# Reviewing a nanobody design against alkylmercury lyase

The target is alkylmercury lyase from Actinomycetota: MIEVLYFDGCPSHEVFMPRLRALLDAAGIEDPIHEQAVETDVDAQAHRFLGSPTLRIDGVDVDPTAAHPTDYGLQCRLYPTPDGVRGTPPDEWILAALQRRGAALTAD

The starting binder is a 116-residue nanobody (VHH): QLQLVESGGGLVQAGGSLRLSCTASGSSDIMGWFRQGPGKEREFVAVINRSGGSKYYVDSVKGRFTISRDNAKNTLYLQMNSLKSEDTAVYYCAALDLRTDSWDYWGKGTRVTVSS

The site is mostly loop. It takes in the target's stretch from Asp71 to Leu78, Pro80, and the run from Val85 to Thr88, along with Cys10 and Leu50. Pro11, Ser12, Val15 and Arg19 add a helical portion. Residues are numbered sequentially along each chain, without an antibody numbering scheme.

All structures and outcomes here are computed predictions of the interface, not measurements. Each mutant is compared with its parent, the best design up to that point.

## 1. Threonine in place of Asp101

Predicted affinity for the target falls sharply with threonine in place of Asp101. The aspartate forms a salt bridge with the target's Arg19, lies against Arg86, Gly87 and Thr88, and hydrogen-bonds to Thr88 and the Gly87 backbone. The mutant cannot be placed reliably on the target. A neutral, branched side chain probably cannot sustain the carboxylate's polar network.

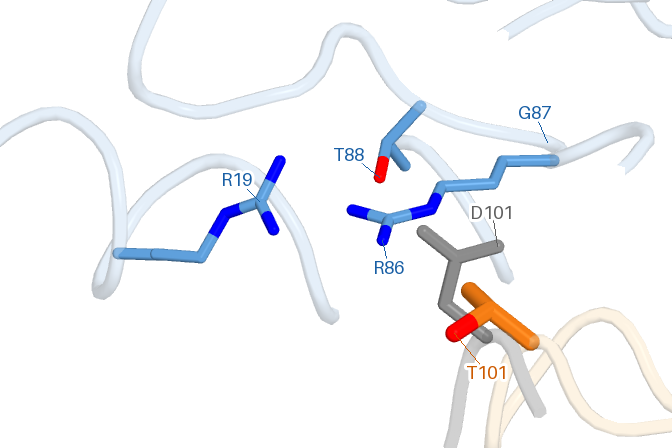
Threonine (orange) in place of Asp101 (gray), with the target's Arg19, Arg86, Gly87 and Thr88 in blue. Only one of the repeated predictions is pictured each time, with dashes for its possible hydrogen bonds; the text counts only contacts that most of the models share.

## 2. Valine in place of Leu98

Valine in place of Leu98 is expected to weaken binding greatly. The leucine rests against the target's Pro11 and Ser12, whereas the mutant has no dependable bound model. Valine is also hydrophobic but is shorter, so the likely problem is reach.

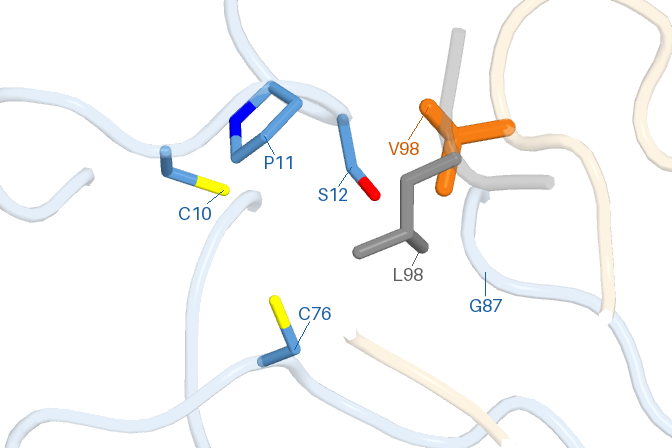
Valine in place of Leu98, near the target's Cys10, Pro11 and Ser12.

## 3. Glutamate in place of Gly53

Bearing glutamate in place of Gly53, the binder is predicted to bind less strongly. The glycine only grazes the target's Asp71, and how the mutant docks is uncertain. Repulsion between the new carboxylate and Asp71 is a plausible cause.

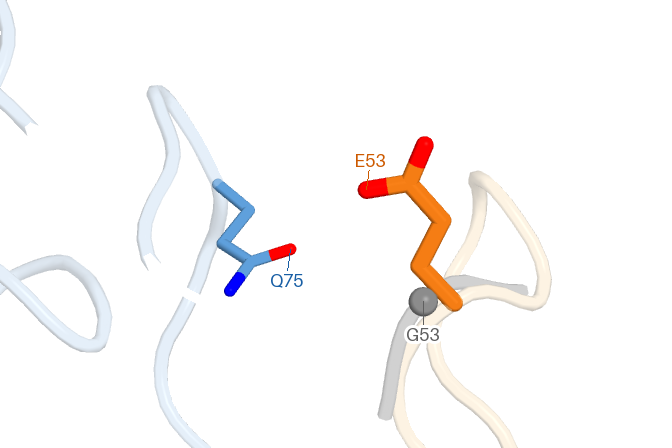
Glutamate in place of Gly53, beside the target's Gln75.

## 4. Isoleucine in place of Gly53

The binder with isoleucine in place of Gly53 is modelled to hold the target far better than the parent. Isoleucine packs against the target's Asp71 and Gln75, and the neighbouring binder residue Ser54 gains a hydrogen bond to Gln75. Filling the space left by glycine seems to outweigh some lost packing between the binder's Asp101 and the target's Thr88. This mutant becomes the parent.

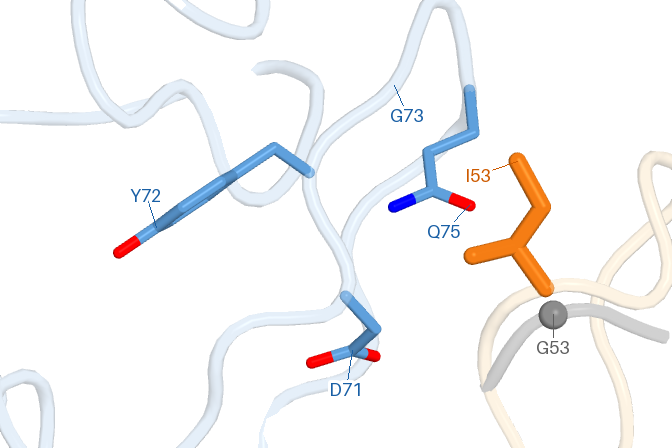
Isoleucine in place of Gly53, with the target's Asp71, Tyr72, Gly73 and Gln75.

## 5. Proline in place of Ile48

Computed affinity is much reduced with proline in place of Ile48. The isoleucine has no consistent target contact, and proline merely brushes Leu78. Elsewhere, the binder's Asp29, Ile30 and Asn49 all lose contact with the target's Cys76. Leu98 picks up that cysteine, and Asp101 gains a salt bridge to the target's Arg86 and packing against Thr88, but these do not compensate. Proline, which lacks a backbone NH, may distort the strand that positions Asn49.

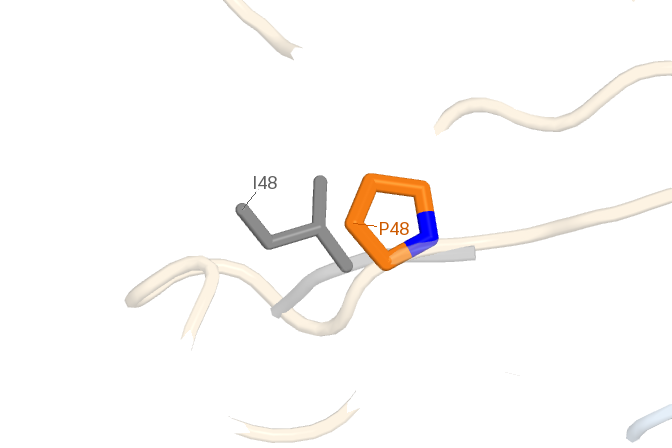
Proline in place of Ile48, with no target residue close enough to draw.

## 6. Asparagine in place of Asp29

Asparagine in place of Asp29 is expected to leave binding about as it is. Both residues lie against the target's Cys76 and are similar in shape, which suggests that this contact does not need a charge. The parent keeps its aspartate.

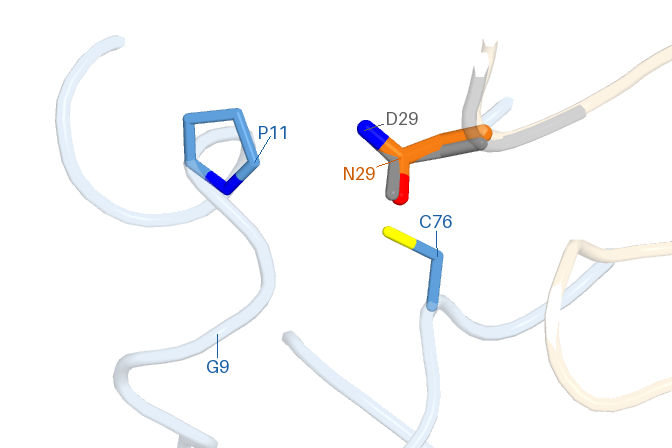
Asparagine in place of Asp29, near the target's Gly9, Pro11 and Cys76.

## 7. Tyrosine in place of Ser54

With tyrosine in place of Ser54, the binder is predicted to bind far less strongly. Serine hydrogen-bonds to the target's Asp71 and Gln75 while sitting against Leu78. No convincing bound arrangement emerges for the mutant. Tyrosine retains a hydroxyl, but its bulky ring probably carries that group well past the serine's partners.

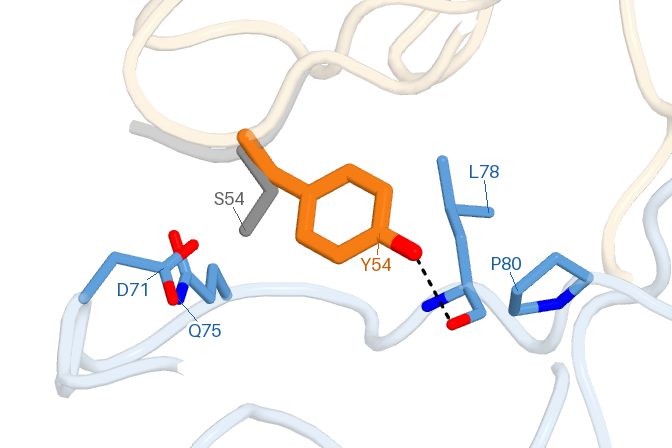
Tyrosine in place of Ser54, with the target's Asp71, Gln75, Leu78 and Pro80.

## 8. Glutamine in place of Asn49

The binder with glutamine in place of Asn49 is modelled to stick less well than the parent. Asparagine hydrogen-bonds to the target's Gln75 and the Cys76 backbone, and also contacts Leu78. Glutamine still meets Gln75 and Cys76 but gives up the hydrogen bonds and the Leu78 contact. One extra methylene appears to move the amide out of register.

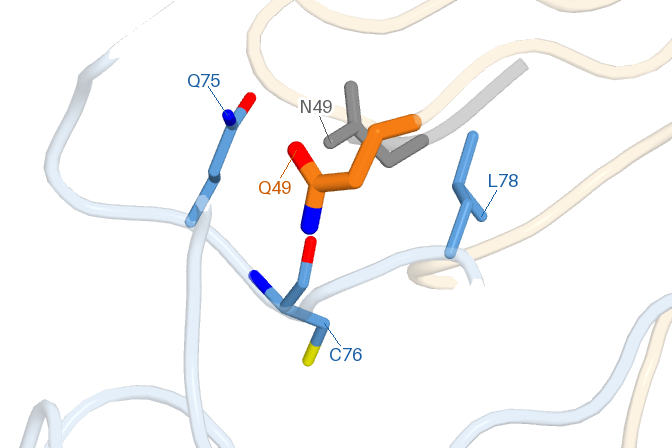
Glutamine in place of Asn49, beside the target's Gln75, Cys76 and Leu78.

## 9. Isoleucine in place of Trp103

Predicted affinity drops with isoleucine in place of Trp103. Tryptophan hydrogen-bonds to the backbone of the target's Val85, which isoleucine hardly reaches. The smaller side chain has no counterpart to the indole NH, and this likely explains the loss, even though the binder's Asp101 regains its packing against Thr88.

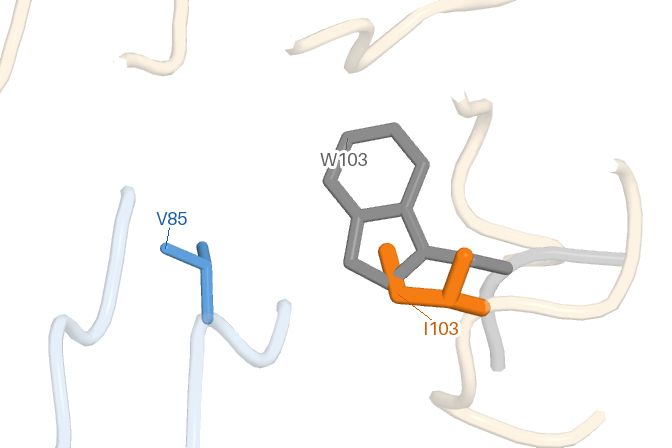
Isoleucine in place of Trp103, next to the target's Val85.

## 10. Leucine in place of Ile53

Leucine in place of Ile53 is expected to make little difference to binding. It keeps the packing against the target's Gln75 and loses that against Asp71. The exact branching therefore seems unimportant, and Gln75 may be the more useful partner. Isoleucine stays.

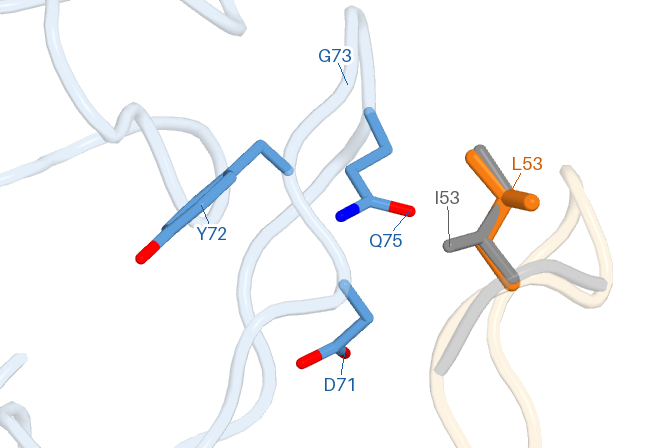
Leucine in place of Ile53, with the target's Asp71, Tyr72, Gly73 and Gln75.

## 11. Leucine in place of Arg99

Bearing leucine in place of Arg99, the binder has about the same computed binding strength. Either side chain only skims the target's Val15. The position appears too peripheral for a swap from charged to hydrophobic to matter, and the change is not kept.

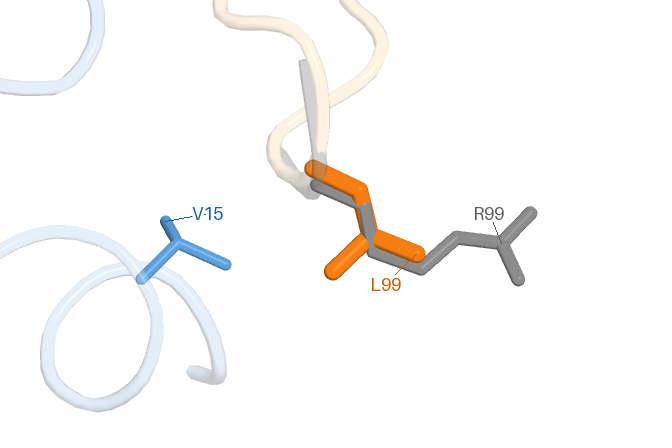
Leucine in place of Arg99, near the target's Val15.

## 12. Glutamate in place of Gly52

The binder with glutamate in place of Gly52 is predicted to hold the target better than the parent. Neither residue makes lasting contact with the target, so the contacts do not explain the gain. Replacing a flexible glycine might steady the binder's loop, but that is conjecture. The new parent carries both Glu52 and Ile53.

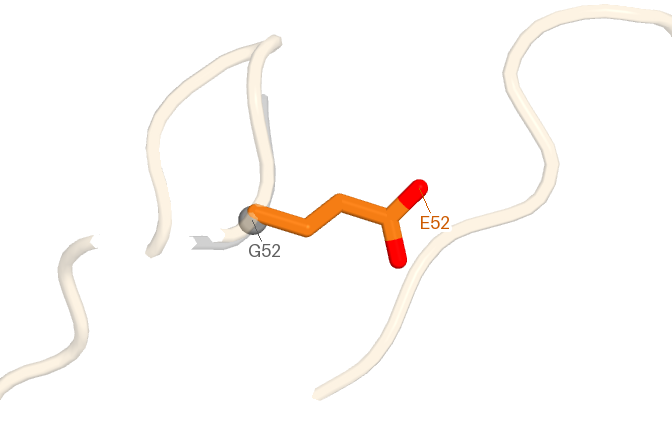
Glutamate in place of Gly52, with no target residue near enough to show.

## 13. Histidine in place of Asp101

Modelled affinity is reduced with histidine in place of Asp101. In this parent, aspartate lies against the target's Arg86 and Gly87 and hydrogen-bonds to the Gly87 and Thr88 backbone and the Thr88 side chain. Histidine keeps the side-chain bond and packs against Val15 and Thr88, but the backbone bonds disappear. The binder's Leu96 also leaves Arg86, while its Leu98 gains contact with Cys76. As with threonine, the inference is that this loop prefers a carboxylate, a good acceptor for backbone NH groups.

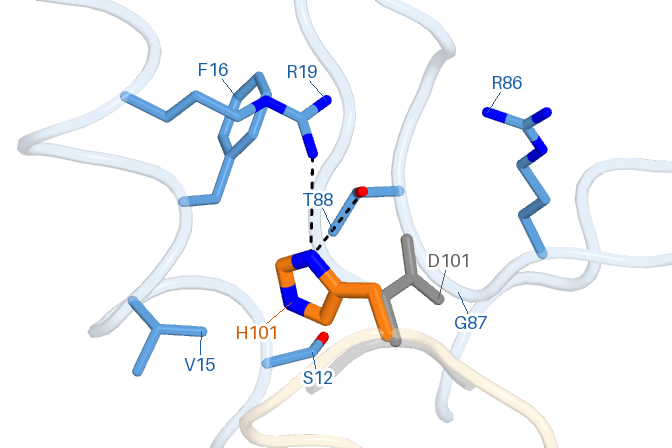
Histidine in place of Asp101, among target residues including Val15, Arg19, Arg86, Gly87 and Thr88.

## 14. Leucine in place of Ile30

Leucine in place of Ile30 is expected to weaken binding severely. Isoleucine touches both Cys76 and Leu78 of the target, whereas leucine touches only Leu78. The binder's Asn49 and Tyr56 also lose their packing against Leu78. New contacts from Tyr56 to the target's Val85, and from Asp101 to Arg86 through a salt bridge, do not offset this. Moving the side-chain branch apparently unsettles a closely fitted patch.

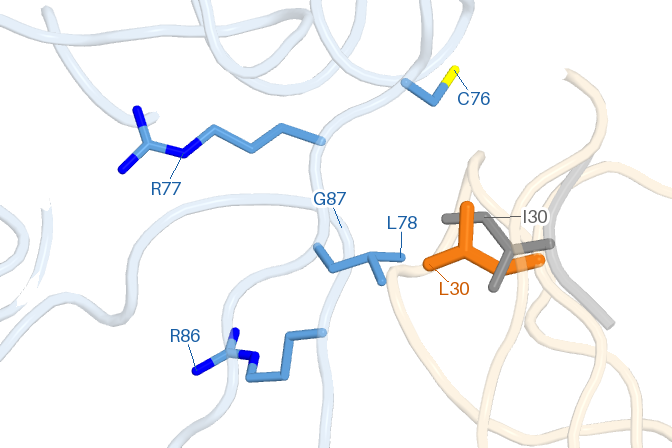
Leucine in place of Ile30, with the target's Cys76, Arg77, Leu78, Arg86 and Gly87.

## 15. Asparagine in place of Ile53

With asparagine in place of Ile53, the binder is predicted to bind about as strongly as before. Asparagine preserves the packing against the target's Asp71 and Gln75, and adds hydrogen bonds to Gln75 and the backbone of Asp71 and Tyr72. Those bonds may only repay the cost of stripping water from the amide. The parent retains isoleucine, though the position does not seem to require a hydrophobic residue.

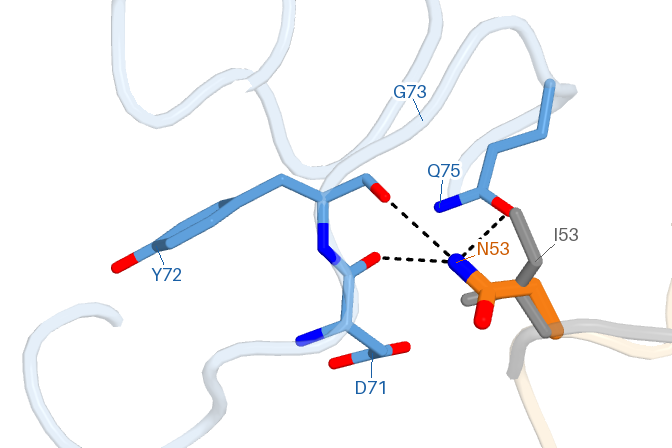
Asparagine in place of Ile53, beside the target's Asp71, Tyr72, Gly73 and Gln75.

## 16. Phenylalanine in place of Asn49

The binder with phenylalanine in place of Asn49 is modelled to stick far less well than the parent. Its position on the target is unresolved. A phenyl ring cannot reproduce the asparagine's hydrogen bonds to the target's Gln75 and Cys76, and it probably crowds the loop too. Together with the glutamine mutant, this points to a need for a short polar side chain.

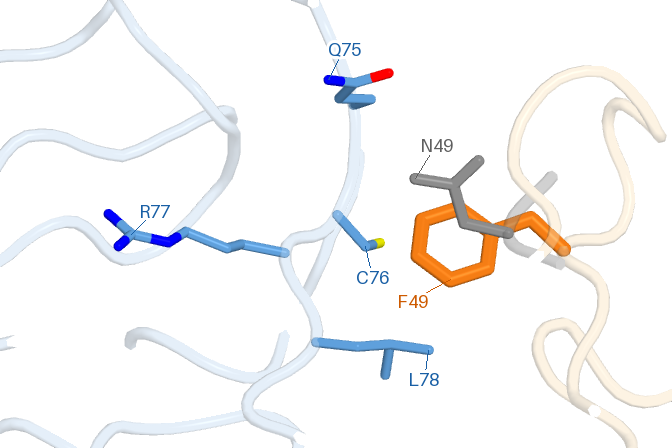
Phenylalanine in place of Asn49, with the target's Gln75, Cys76, Arg77 and Leu78.

## 17. Leucine in place of Ser54

Computed affinity declines with leucine in place of Ser54. Leucine lies against the target's Gln75, Arg77 and Leu78 but forfeits the serine's hydrogen bonds to Asp71 and Gln75. Added packing seems a poor trade for a small, well-placed hydroxyl, which fits the tyrosine result.

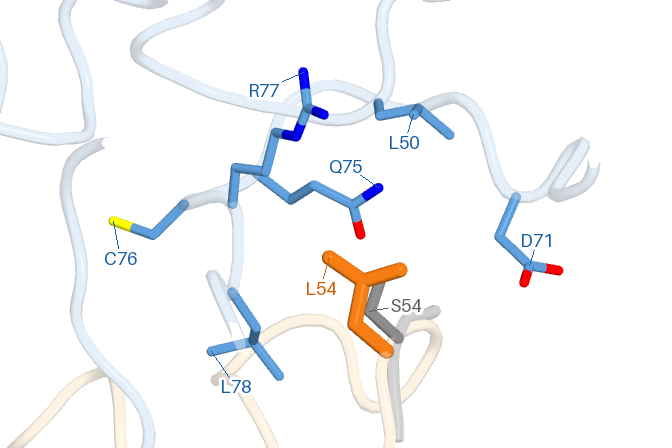
Leucine in place of Ser54, among target residues including Asp71, Gln75, Arg77 and Leu78.

## 18. Isoleucine in place of Tyr56

Isoleucine in place of Tyr56 is expected to improve binding. Both side chains rest on the target's Leu78 and Pro80. Elsewhere, the binder's Asp101 gains a hydrogen bond from its backbone to the target's Arg86, while Asn49 stops packing against Leu78. A compact aliphatic group may cover this nonpolar patch while letting the binder settle more favorably. The change is kept.

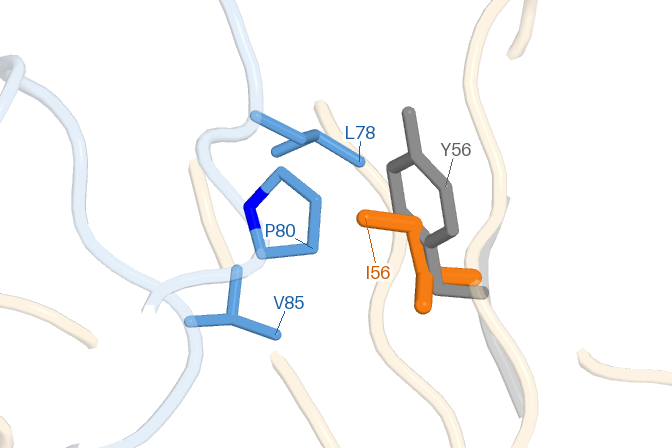
Isoleucine in place of Tyr56, near the target's Leu78, Pro80 and Val85.

## The resulting design

The best design combines glutamate in place of Gly52, isoleucine in place of Gly53 and isoleucine in place of Tyr56. It is predicted to bind far better than the starting nanobody, and its interface is modelled with confidence.

Its sequence is: QLQLVESGGGLVQAGGSLRLSCTASGSSDIMGWFRQGPGKEREFVAVINRSEISKIYVDSVKGRFTISRDNAKNTLYLQMNSLKSEDTAVYYCAALDLRTDSWDYWGKGTRVTVSS

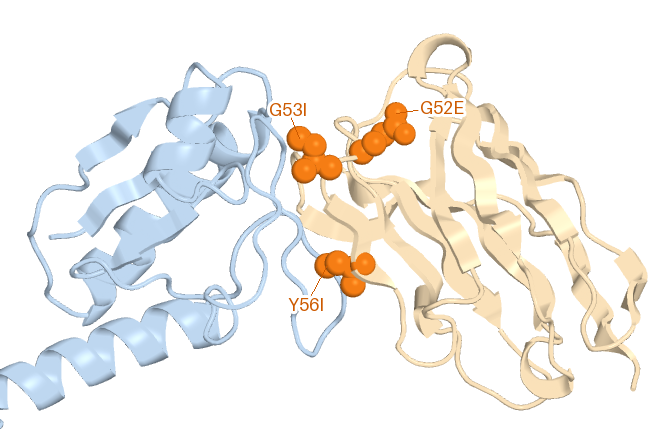
The whole final complex, with the target pale blue, the binder pale orange and the side chains that differ from the start as orange spheres.

## What this target wants from a binder

Along the target's loop from Asp71 to Cys76, the predictions favor short polar side chains at binder positions 49 and 54, where asparagine and serine supply hydrogen bonds. Position 53 benefits from a medium-sized neutral residue that reaches Gln75. Isoleucine, leucine and asparagine serve about equally, while glycine and glutamate fare worse. At position 52, glutamate is favored over glycine without an evident contact.

Around the target's Cys76, Leu78 and Pro80, hydrophobic shape appears to matter: isoleucine is preferred to leucine at binder position 30 and to tyrosine at 56. Across the site, the predictions favor keeping the binder's Asp101 and Trp103 for their hydrogen bonds to the target's loop from Val85 to Thr88, and Leu98 for its reach to Pro11. Binder positions 29 and 99 each tolerate the one change tried.

The predictions argue against enlarging the binder's Asn49 or Ser54, shortening Leu98, removing the Asp101 carboxylate or putting proline at position 48. Even conservative swaps deserve caution at the closely fitted positions, and added contacts alone do not guarantee better predicted binding.